# Shaping a minibinder for a bacterial universal stress protein

The target is a bacterial universal stress protein, or possibly one domain of it. Its site combines a beta strand available for backbone pairing, a neighbouring hydrophobic patch and a charged rim.

Target sequence: MDDVRKILVPVDFSANSCKILALAASLANRFKAELAVVFVVQSFDDYSGFFVPHEPISQFEEEMIRNAEEKMQSFVQECLPAGTPVQTRVLTGDVAASIIEHAAQTGVDLIVIGTHGYRGLERVLFGSVAEKVIKRADCPVISINPYRS

Starting minibinder, 65 residues: EPIRALELDSPEELLEILDAAMRGERPDVGPFEEPTPETPRRRGVFIASPAAIERLLAAAARARQ

Backbone model:
Amino acid sequence: MDDVRKILVPVDFSANSCKILALAASLANRFKAELAVVFVVQSFDDYSGFFVPHEPISQFEEEMIRNAEEKMQSFVQECLPAGTPVQTRVLTGDVAASIIEHAAQTGVDLIVIGTHGYRGLERVLFGSVAEKVIKRADCPVISINPYRS
Amino acid sequence: EPIRALELDSPEELLEILDAAMRGERPDVGPFEEPTPETPRRRGVFIASPAAIERLLAAAARARQ
């Protein structure tokens, strides 16, 4: 019997992700659940054609992670009321796989994800990330299309 | 088996459904529909399976305490 005690929200730092996070915060308040926000830095190994300087890949990834951590702090400050309890984490790797694995490893009971947050232009049934998460996650997934008008 | 999903008009509708379950009501949810490739869904909130919505409603009912 699984209560909703931990809600995971993958974000891309867009205004659309802000709307998704706001819904997730409302759910967390109702369930008295922890709210966790993740951003995935796509690793260099997952993208052929991504240009990297002659410096080691680990230095480049570390800088991208630090930049993402700073952006995460301003993002949650922007999107949530002051003092809202939230855990934040920057992951690295394949976007969908990282979300699924993190959810399993940290005991996430509900994932709230956007259908368009990672590509911006997909109007198919689910975004490719959201579709993979829906099909593979071990917990319920709420998928949101923020482009309702 | 095709994936069936509950489609809601808005996040507010989802919150109303959960609030009703938390009050001990049994909200009428459904129908669950197969999304079509030719007419992508334009809106709302999707919950991808009947099992997932049942877990959420059950959790909401328990959370009222």

At the start, binder strand 2 pairs with target S143 and N145. Binder helix 1 lies along target L23 to F31, while helix 3 covers target L110 and I142 and reaches the target's acidic D2 and D3.

Every structure here, like every gain, loss or tie, is a computational estimate rather than a measurement. Each round modifies the current lead, the best design so far.

## The paired strand and its surroundings

Round 1 makes V45E and L56V. Binder V45 grazes target I142 and S143, and binder L56 rests against target L110 and I142. Is this pair deleterious to binding?

Result: Yes, it is predicted to be strongly deleterious, and the starting design stays. No reliable pose emerges. A charge beside the hydrophobic patch or a shorter side chain within it could be responsible.

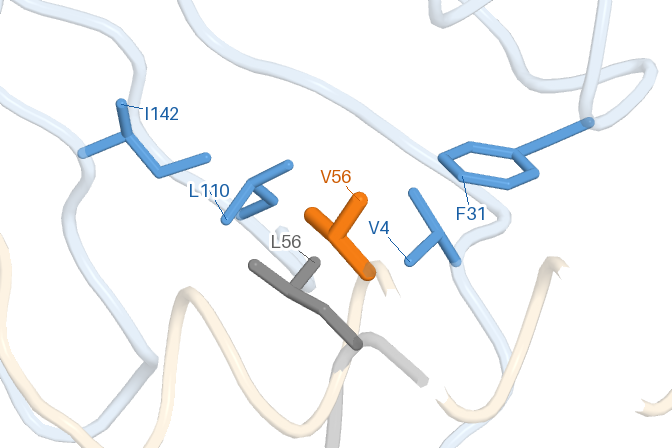
L56V near target V4, F31, L110 and I142, with the old side chain gray, the new one orange and target residues blue. In every panel, a dashed line is a polar contact in that particular model; the description keeps to bonds found in a majority of the models.

Round 2 makes P11S, P40Y and A48N. Binder P11 touches target L23, binder P40 has no steady partner, and binder A48 brushes target I134 and V141. Is the effect on affinity positive, negative or null?

Result: Positive, by a large predicted margin, and this becomes the current lead. S11 still touches target L23. Y40 meets target T115 and L125, and its backbone hydrogen-bonds to target N145. N48 packs against target I134 and V141 and hydrogen-bonds to their backbones. These contacts may help, but no substitution can be credited alone.

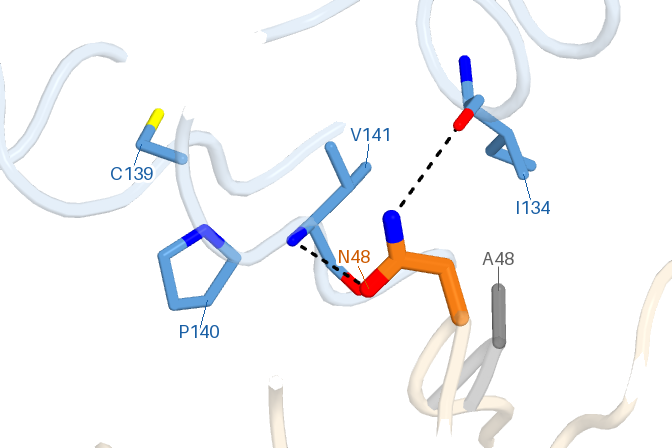
A48N beside target I134, C139, P140 and V141.

Round 3 makes M22E, T39D, Y40L and N48W. Binder M22 lies against target R30 and F31. Binder T39 lacks a partner, while Y40 and N48 hold the contacts just described. Does the variant bind more or less avidly?

Result: About equally avidly, as modelled, so the lead stands. E22 forms a salt bridge with target R30, L40 meets target V124 and F126, and W48 spreads along target V141 to S143. Lost packing at binder L14 and L15 may offset these additions.

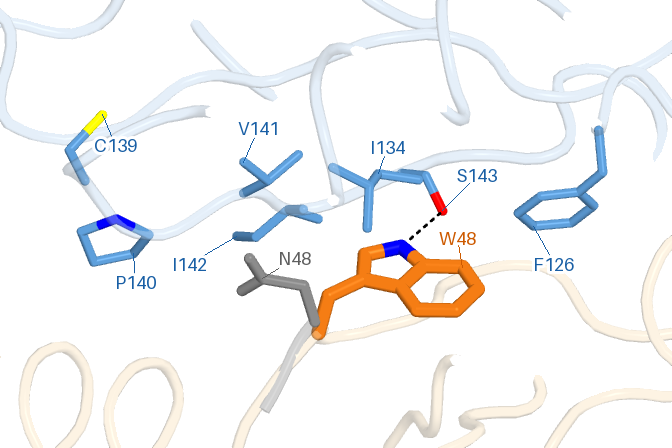
N48W among target F126, I134 and V141 to S143.

Round 4 makes E1F, Y40A and R55I. Binder E1 skims target K135, Y40 covers target T115 and L125, and R55 salt-bridges target D2 while touching target P140. Would this tighten or loosen the grip?

Result: Loosen it, by prediction, and the lead is unchanged. F1 gains nothing, A40 keeps only its backbone bond, and I55 keeps only target P140. Removing a positive charge near the target's acidic N-terminus is one plausible cost.

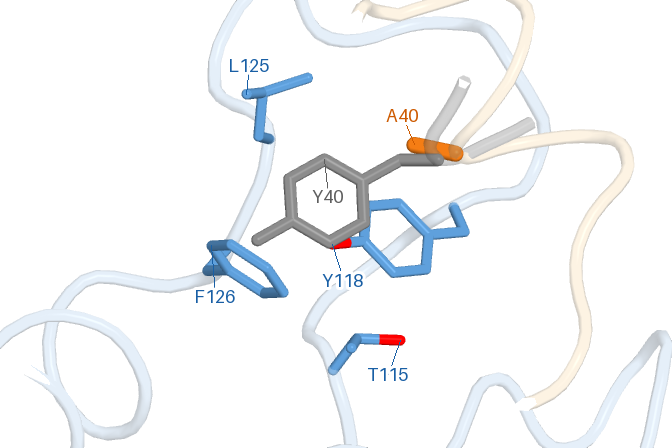
Y40A near target T115, Y118, L125 and F126.

Round 5 makes G44A and S49G. Binder G44 pairs with the backbone of target N145, and binder S49 has no lasting contact. Would adopting this variant improve our hit?

Result: No, it is a predicted setback and is dropped. A44 keeps the pairing and reaches target R148, but binder Y40 loses its bond to target N145. Glycine at 49 may make the loop after the strand too flexible.

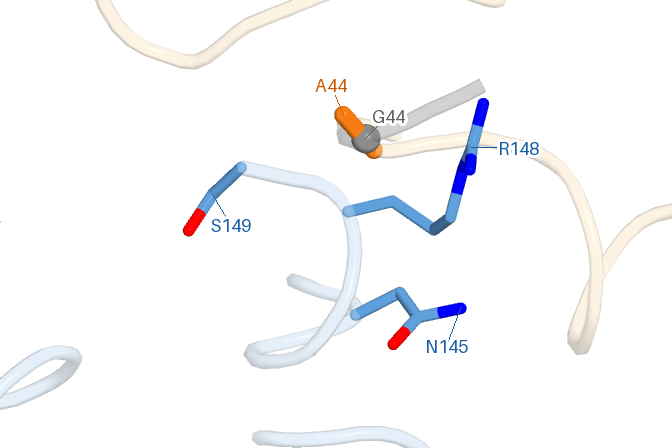
G44A beside target N145, R148 and S149.

Round 6 makes E7M and G44A. Binder E7 has no steady partner, and G44 pairs with target N145. True or false: would this variant outperform the current lead?

Result: True, it is predicted to bind better and becomes the lead. A44 again reaches target R148, M7 makes no steady contact, and binder F46 gains target T115. Since rounds 5 and 6 share G44A, their difference suggests that S49G hurts, E7M helps indirectly, or both.

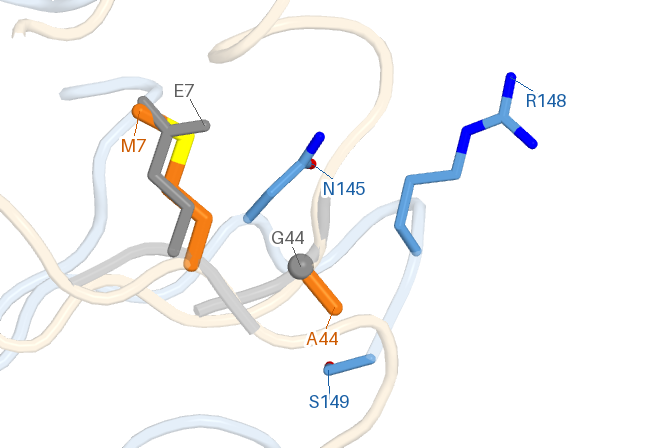
G44A and E7M, shown with target N145, R148 and S149.

## The charged rim and the strand's flanks

Round 7 makes D19Y, R55T and A60L. Binder D19 salt-bridges target R30, R55 now contacts target M1 and P140, and A60 sits against target F31. Are these substitutions deleterious?

Result: Yes, severely so in the prediction, and they are discarded. Without a dependable pose, the cause is uncertain. Losing two polar contacts or crowding target F31 could each contribute.

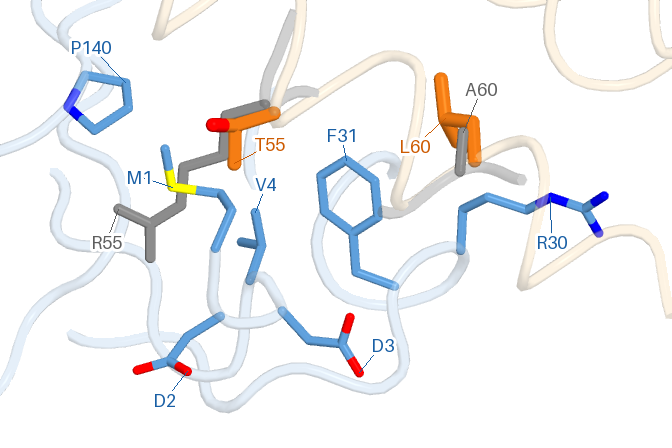
R55T and A60L near target M1, D2, R30, F31 and P140.

Round 8 makes Y40P, A44G and N48A. Binder Y40 now packs against target T115 and F126, A44 touches target R148, and N48 engages target I134, V141 and S143. Would you rate this positive, negative or null for affinity?

Result: Null, most likely, with a computed tie leaving the lead in place. P40 and G44 retain backbone bonds to target N145, while A48 only brushes target I134. Binder I3, P35 and F46 gain packing around target L125 and F126, which may compensate. None of the replaced side chains appears indispensable.

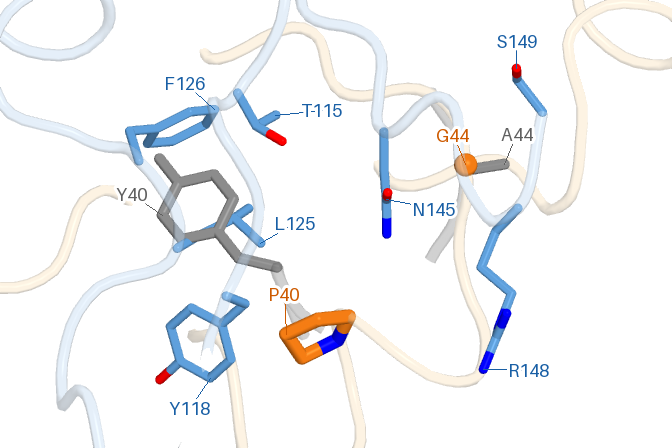
Y40P and A44G with target T115, L125, F126, N145 and R148.

Round 9 makes L18I, A44R, R55E and R62A. Binder L18 touches target F31, and A44 target N145 and R148. Binder R55 contacts target M1 and P140, while R62 engages target D2 and salt-bridges target D3. Is binding more or less avid?

Result: Less avid, as computed, so the lead remains. I18 keeps its contact and R44 adds hydrogen bonds, but E55 loses its bond to target M1 and A62 has no salt bridge. Making helix 3 more negative beside an acidic region plausibly outweighs the additions.

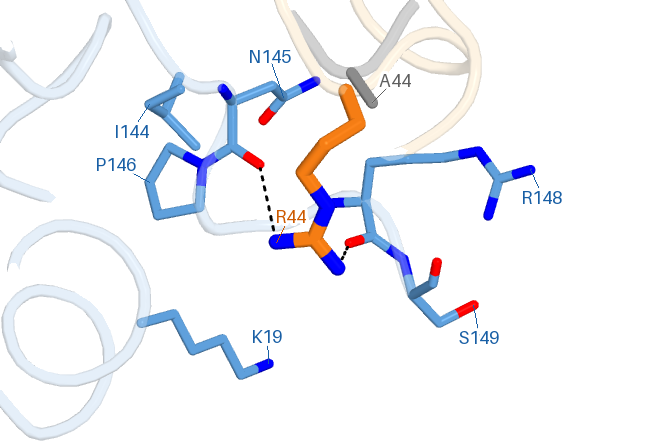
A44R near target K19, N145 and R148.

## The hydrophobic patch and its neighbours

Round 10 makes M22D, Y40V, I47M and L56Y. Binder M22 contacts target R30 and F31, and Y40 target T115 and F126. Binder I47 grazes target V141 and I142, and L56 covers target L110 and I142. Does the grip tighten or loosen?

Result: It is predicted to loosen greatly, and nothing carries forward. No trustworthy pose is found. A bulky, polar-tipped tyrosine may fit the patch poorly, though the other substitutions could also be responsible.

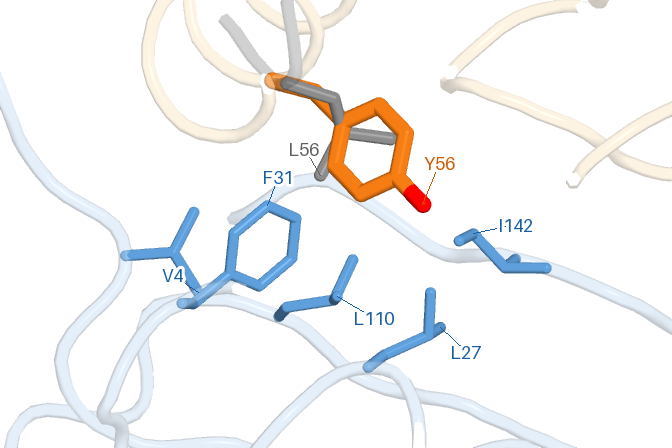
L56Y among target V4, L27, F31, L110 and I142.

Round 11 makes E34D, Y40L, F46Y and L56F. Binder E34 lacks a partner, Y40 and F46 both touch target T115, F46 pairs with target S143, and L56 meets target L110 and I142. Would switching improve our hit?

Result: No, the modelled setback is large, and the lead stays. D34 remains unengaged, L40 loses the bond to target N145, and Y46 leaves target T115. F56 adds target F31, but its rigid ring may disturb how the binder sits.

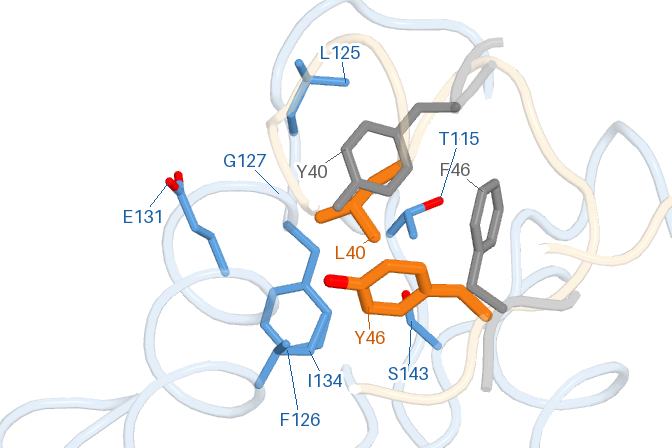
Y40L and F46Y near target T115, F126, E131, I134 and S143.

Round 12 makes E1P, P37D, I53L and L56M. Binder E1 and I53 have no steady contacts, P37 touches target L125, and L56 rests on target L110 and I142. True or false: would this variant beat the current lead?

Result: True, it is expected to bind better and takes the lead. M56 spans target F31, L110 and I142, while the other new residues make no lasting contact. Flexible methionine may fill the patch without a ring's bulk, although its effect is not isolated.

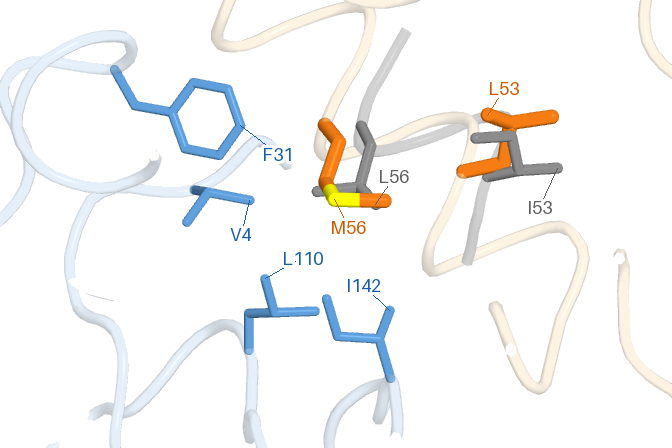
L56M and I53L with target V4, F31, L110 and I142.

Round 13 makes R42D and A52I. Binder R42 skims target R148, and A52 lightly touches target L110 and P140 to I142. Is the pair deleterious?

Result: Yes, the predicted harm is large, and the pair is dropped. D42 still only skims target R148. I52 packs against target L110 and P140, but binder N48 loses a hydrogen bond to target V141. The extra bulk may wedge the surfaces apart.

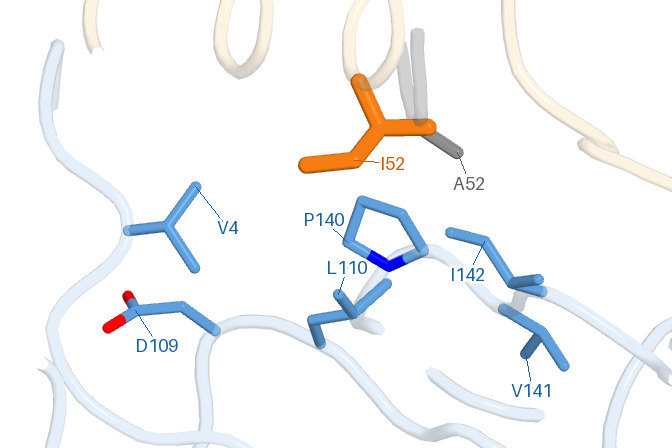
A52I beside target D109, L110, P140 and I142.

## The strand ends and the helical face

Round 14 makes A44L, N48H, A63R and Q65R. Binder A44 contacts target N145 and R148, N48 engages target I134, V141 and S143, and A63 touches target F31. Binder Q65 has no partner. Is this positive, negative or null for affinity?

Result: Strongly negative, by prediction, so the lead holds. L44 keeps its contacts, H48 loses the side-chain bond to target V141, and R63 gains a salt bridge with target D3. Binder I47 and R55 shed contacts, perhaps because the larger residues crowd the interface.

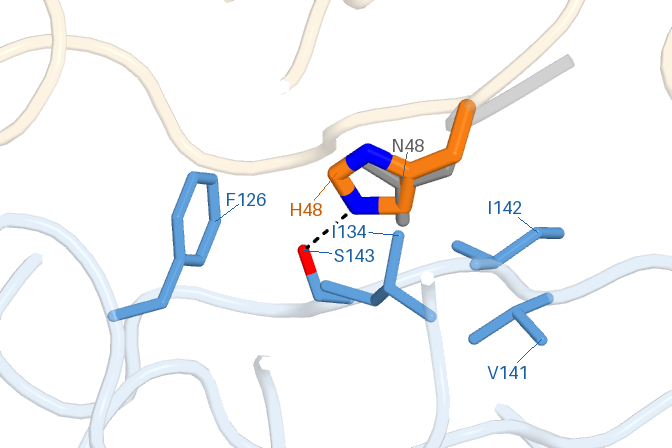
N48H among target F126, I134 and V141 to S143.

Round 15 makes I3A, S11P, L15E and R62A. Binder I3 touches target I134 and K135, S11 target L23, and L15 target R30. Binder R62 salt-bridges target D3 and bonds to the backbones of target V4 and F31. Does this variant bind more or less avidly?

Result: Far less avidly, as modelled, and it is set aside. A3 and A62 disengage, E15 only grazes the target helix, and P11 meets target S149 instead. The losses probably add up.

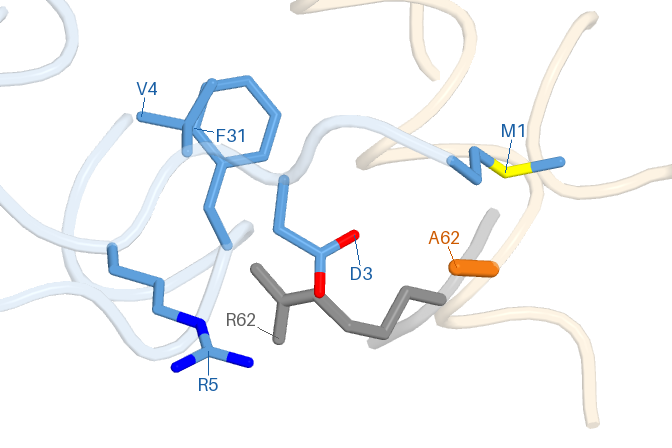
R62A near target D3, V4, R5 and F31.

Round 16 makes L14M, R43S and A51Y. Binder L14 rests on target L27, the R43 backbone bonds to target N145, and A51 brushes target P140. Would the grip tighten or loosen?

Result: Loosen sharply, the computation suggests, and the lead is retained. M14 adds target L23 and I142, S43 keeps its bond, and Y51 finds no partner. Binder R41 and N48 lose hydrogen bonds, but the contacts do not clearly explain so large a drop.

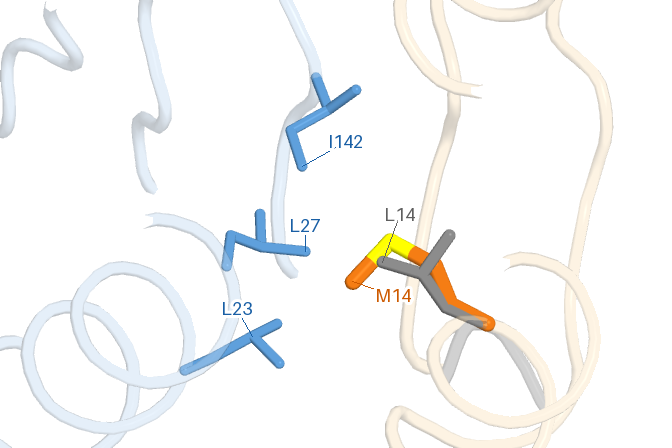
L14M beside target L23, L27 and I142.

Round 17 makes A44R, N48T, A58D and R62A. Binder A44 and N48 pair with target N145 and V141 respectively, A58 skims target D2 and D3, and R62 salt-bridges target D3. Would this swap improve our hit?

Result: No, it is a major predicted setback and is not kept. R44 adds a bond to target R148, but T48 loses backbone pairing, and D58 and A62 make no steady contact. As in round 9, a more negative helix 3 may suit the acidic rim poorly.

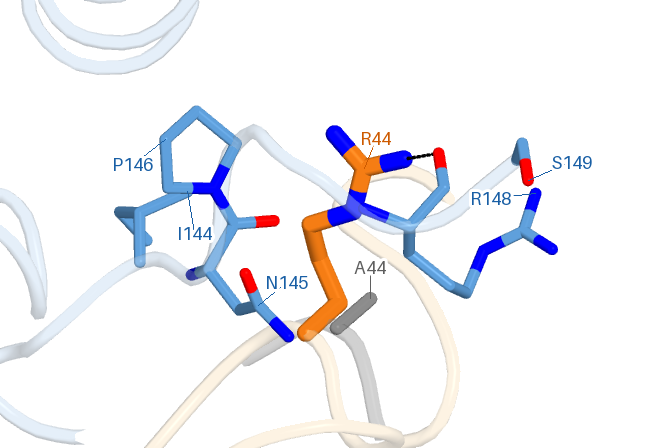
A44R near target I144, N145 and R148.

Round 18 makes R41K, M56R and A58K. Binder R41 contacts target L125, N145 and R148, M56 covers target F31, L110 and I142, and A58 grazes target D2 and D3. True or false: would this variant outperform the current lead?

Result: False, it is predicted to underperform badly, and the lead stands. The pose shifts, with R56 leaving the hydrophobic patch to salt-bridge target D109. K41 keeps only its bond to target R148, and K58 has no partner. The patch probably accommodates a charge poorly.

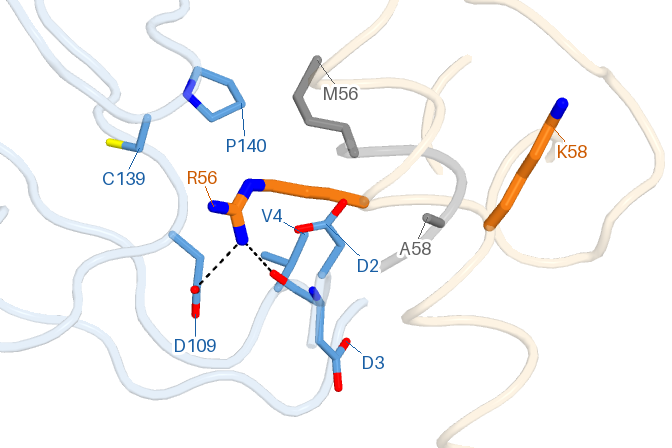
M56R and A58K near target D2, D3, D109 and P140, with the old binder laid onto the new pose.

## The whole interface

The best design comes from round 12 and is predicted to bind far better than the start. It carries E1P, E7M, P11S, P37D, P40Y, G44A, A48N, I53L and L56M.

Final sequence: PPIRALMLDSSEELLEILDAAMRGERPDVGPFEEPTDETYRRRAVFINSPAALERMLAAAARARQ

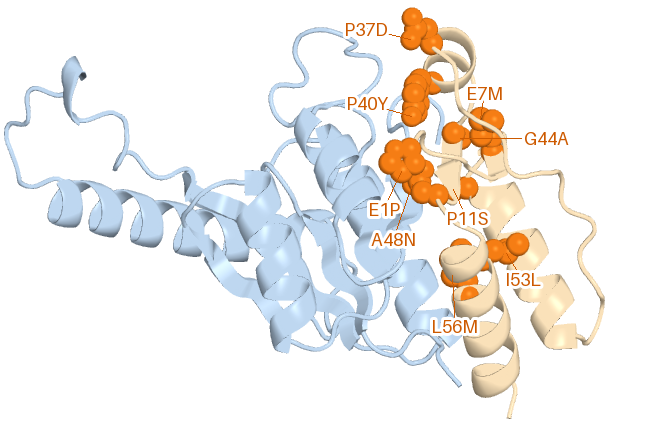
The final complex, with the target pale blue, the binder pale orange and side chains that differ from the start as orange spheres.

The predictions favor a binder whose residues 44, 46 and 48 pair backbone to backbone with target N145, S143 and V141. Side-chain preferences are inferences, since substitutions always come in groups. Binder Y40, A44 and N48 add contacts, though variants replacing them can tie.

Over target F31, L110 and I142, the predictions favor methionine or leucine at binder position 56. Variants with valine, an aromatic ring or arginine there all fare much worse. Binder L14, L15 and L18 supply nonpolar packing along the target helix, and binder I3 covers target I134 and K135.

At the rim, they favor complementary charges, with binder D19 facing target R30 and binder R55 and R62 facing target D2 and D3. They argue against removing those arginines, enlarging binder A52, A60 or A63, and putting charges into the hydrophobic contacts.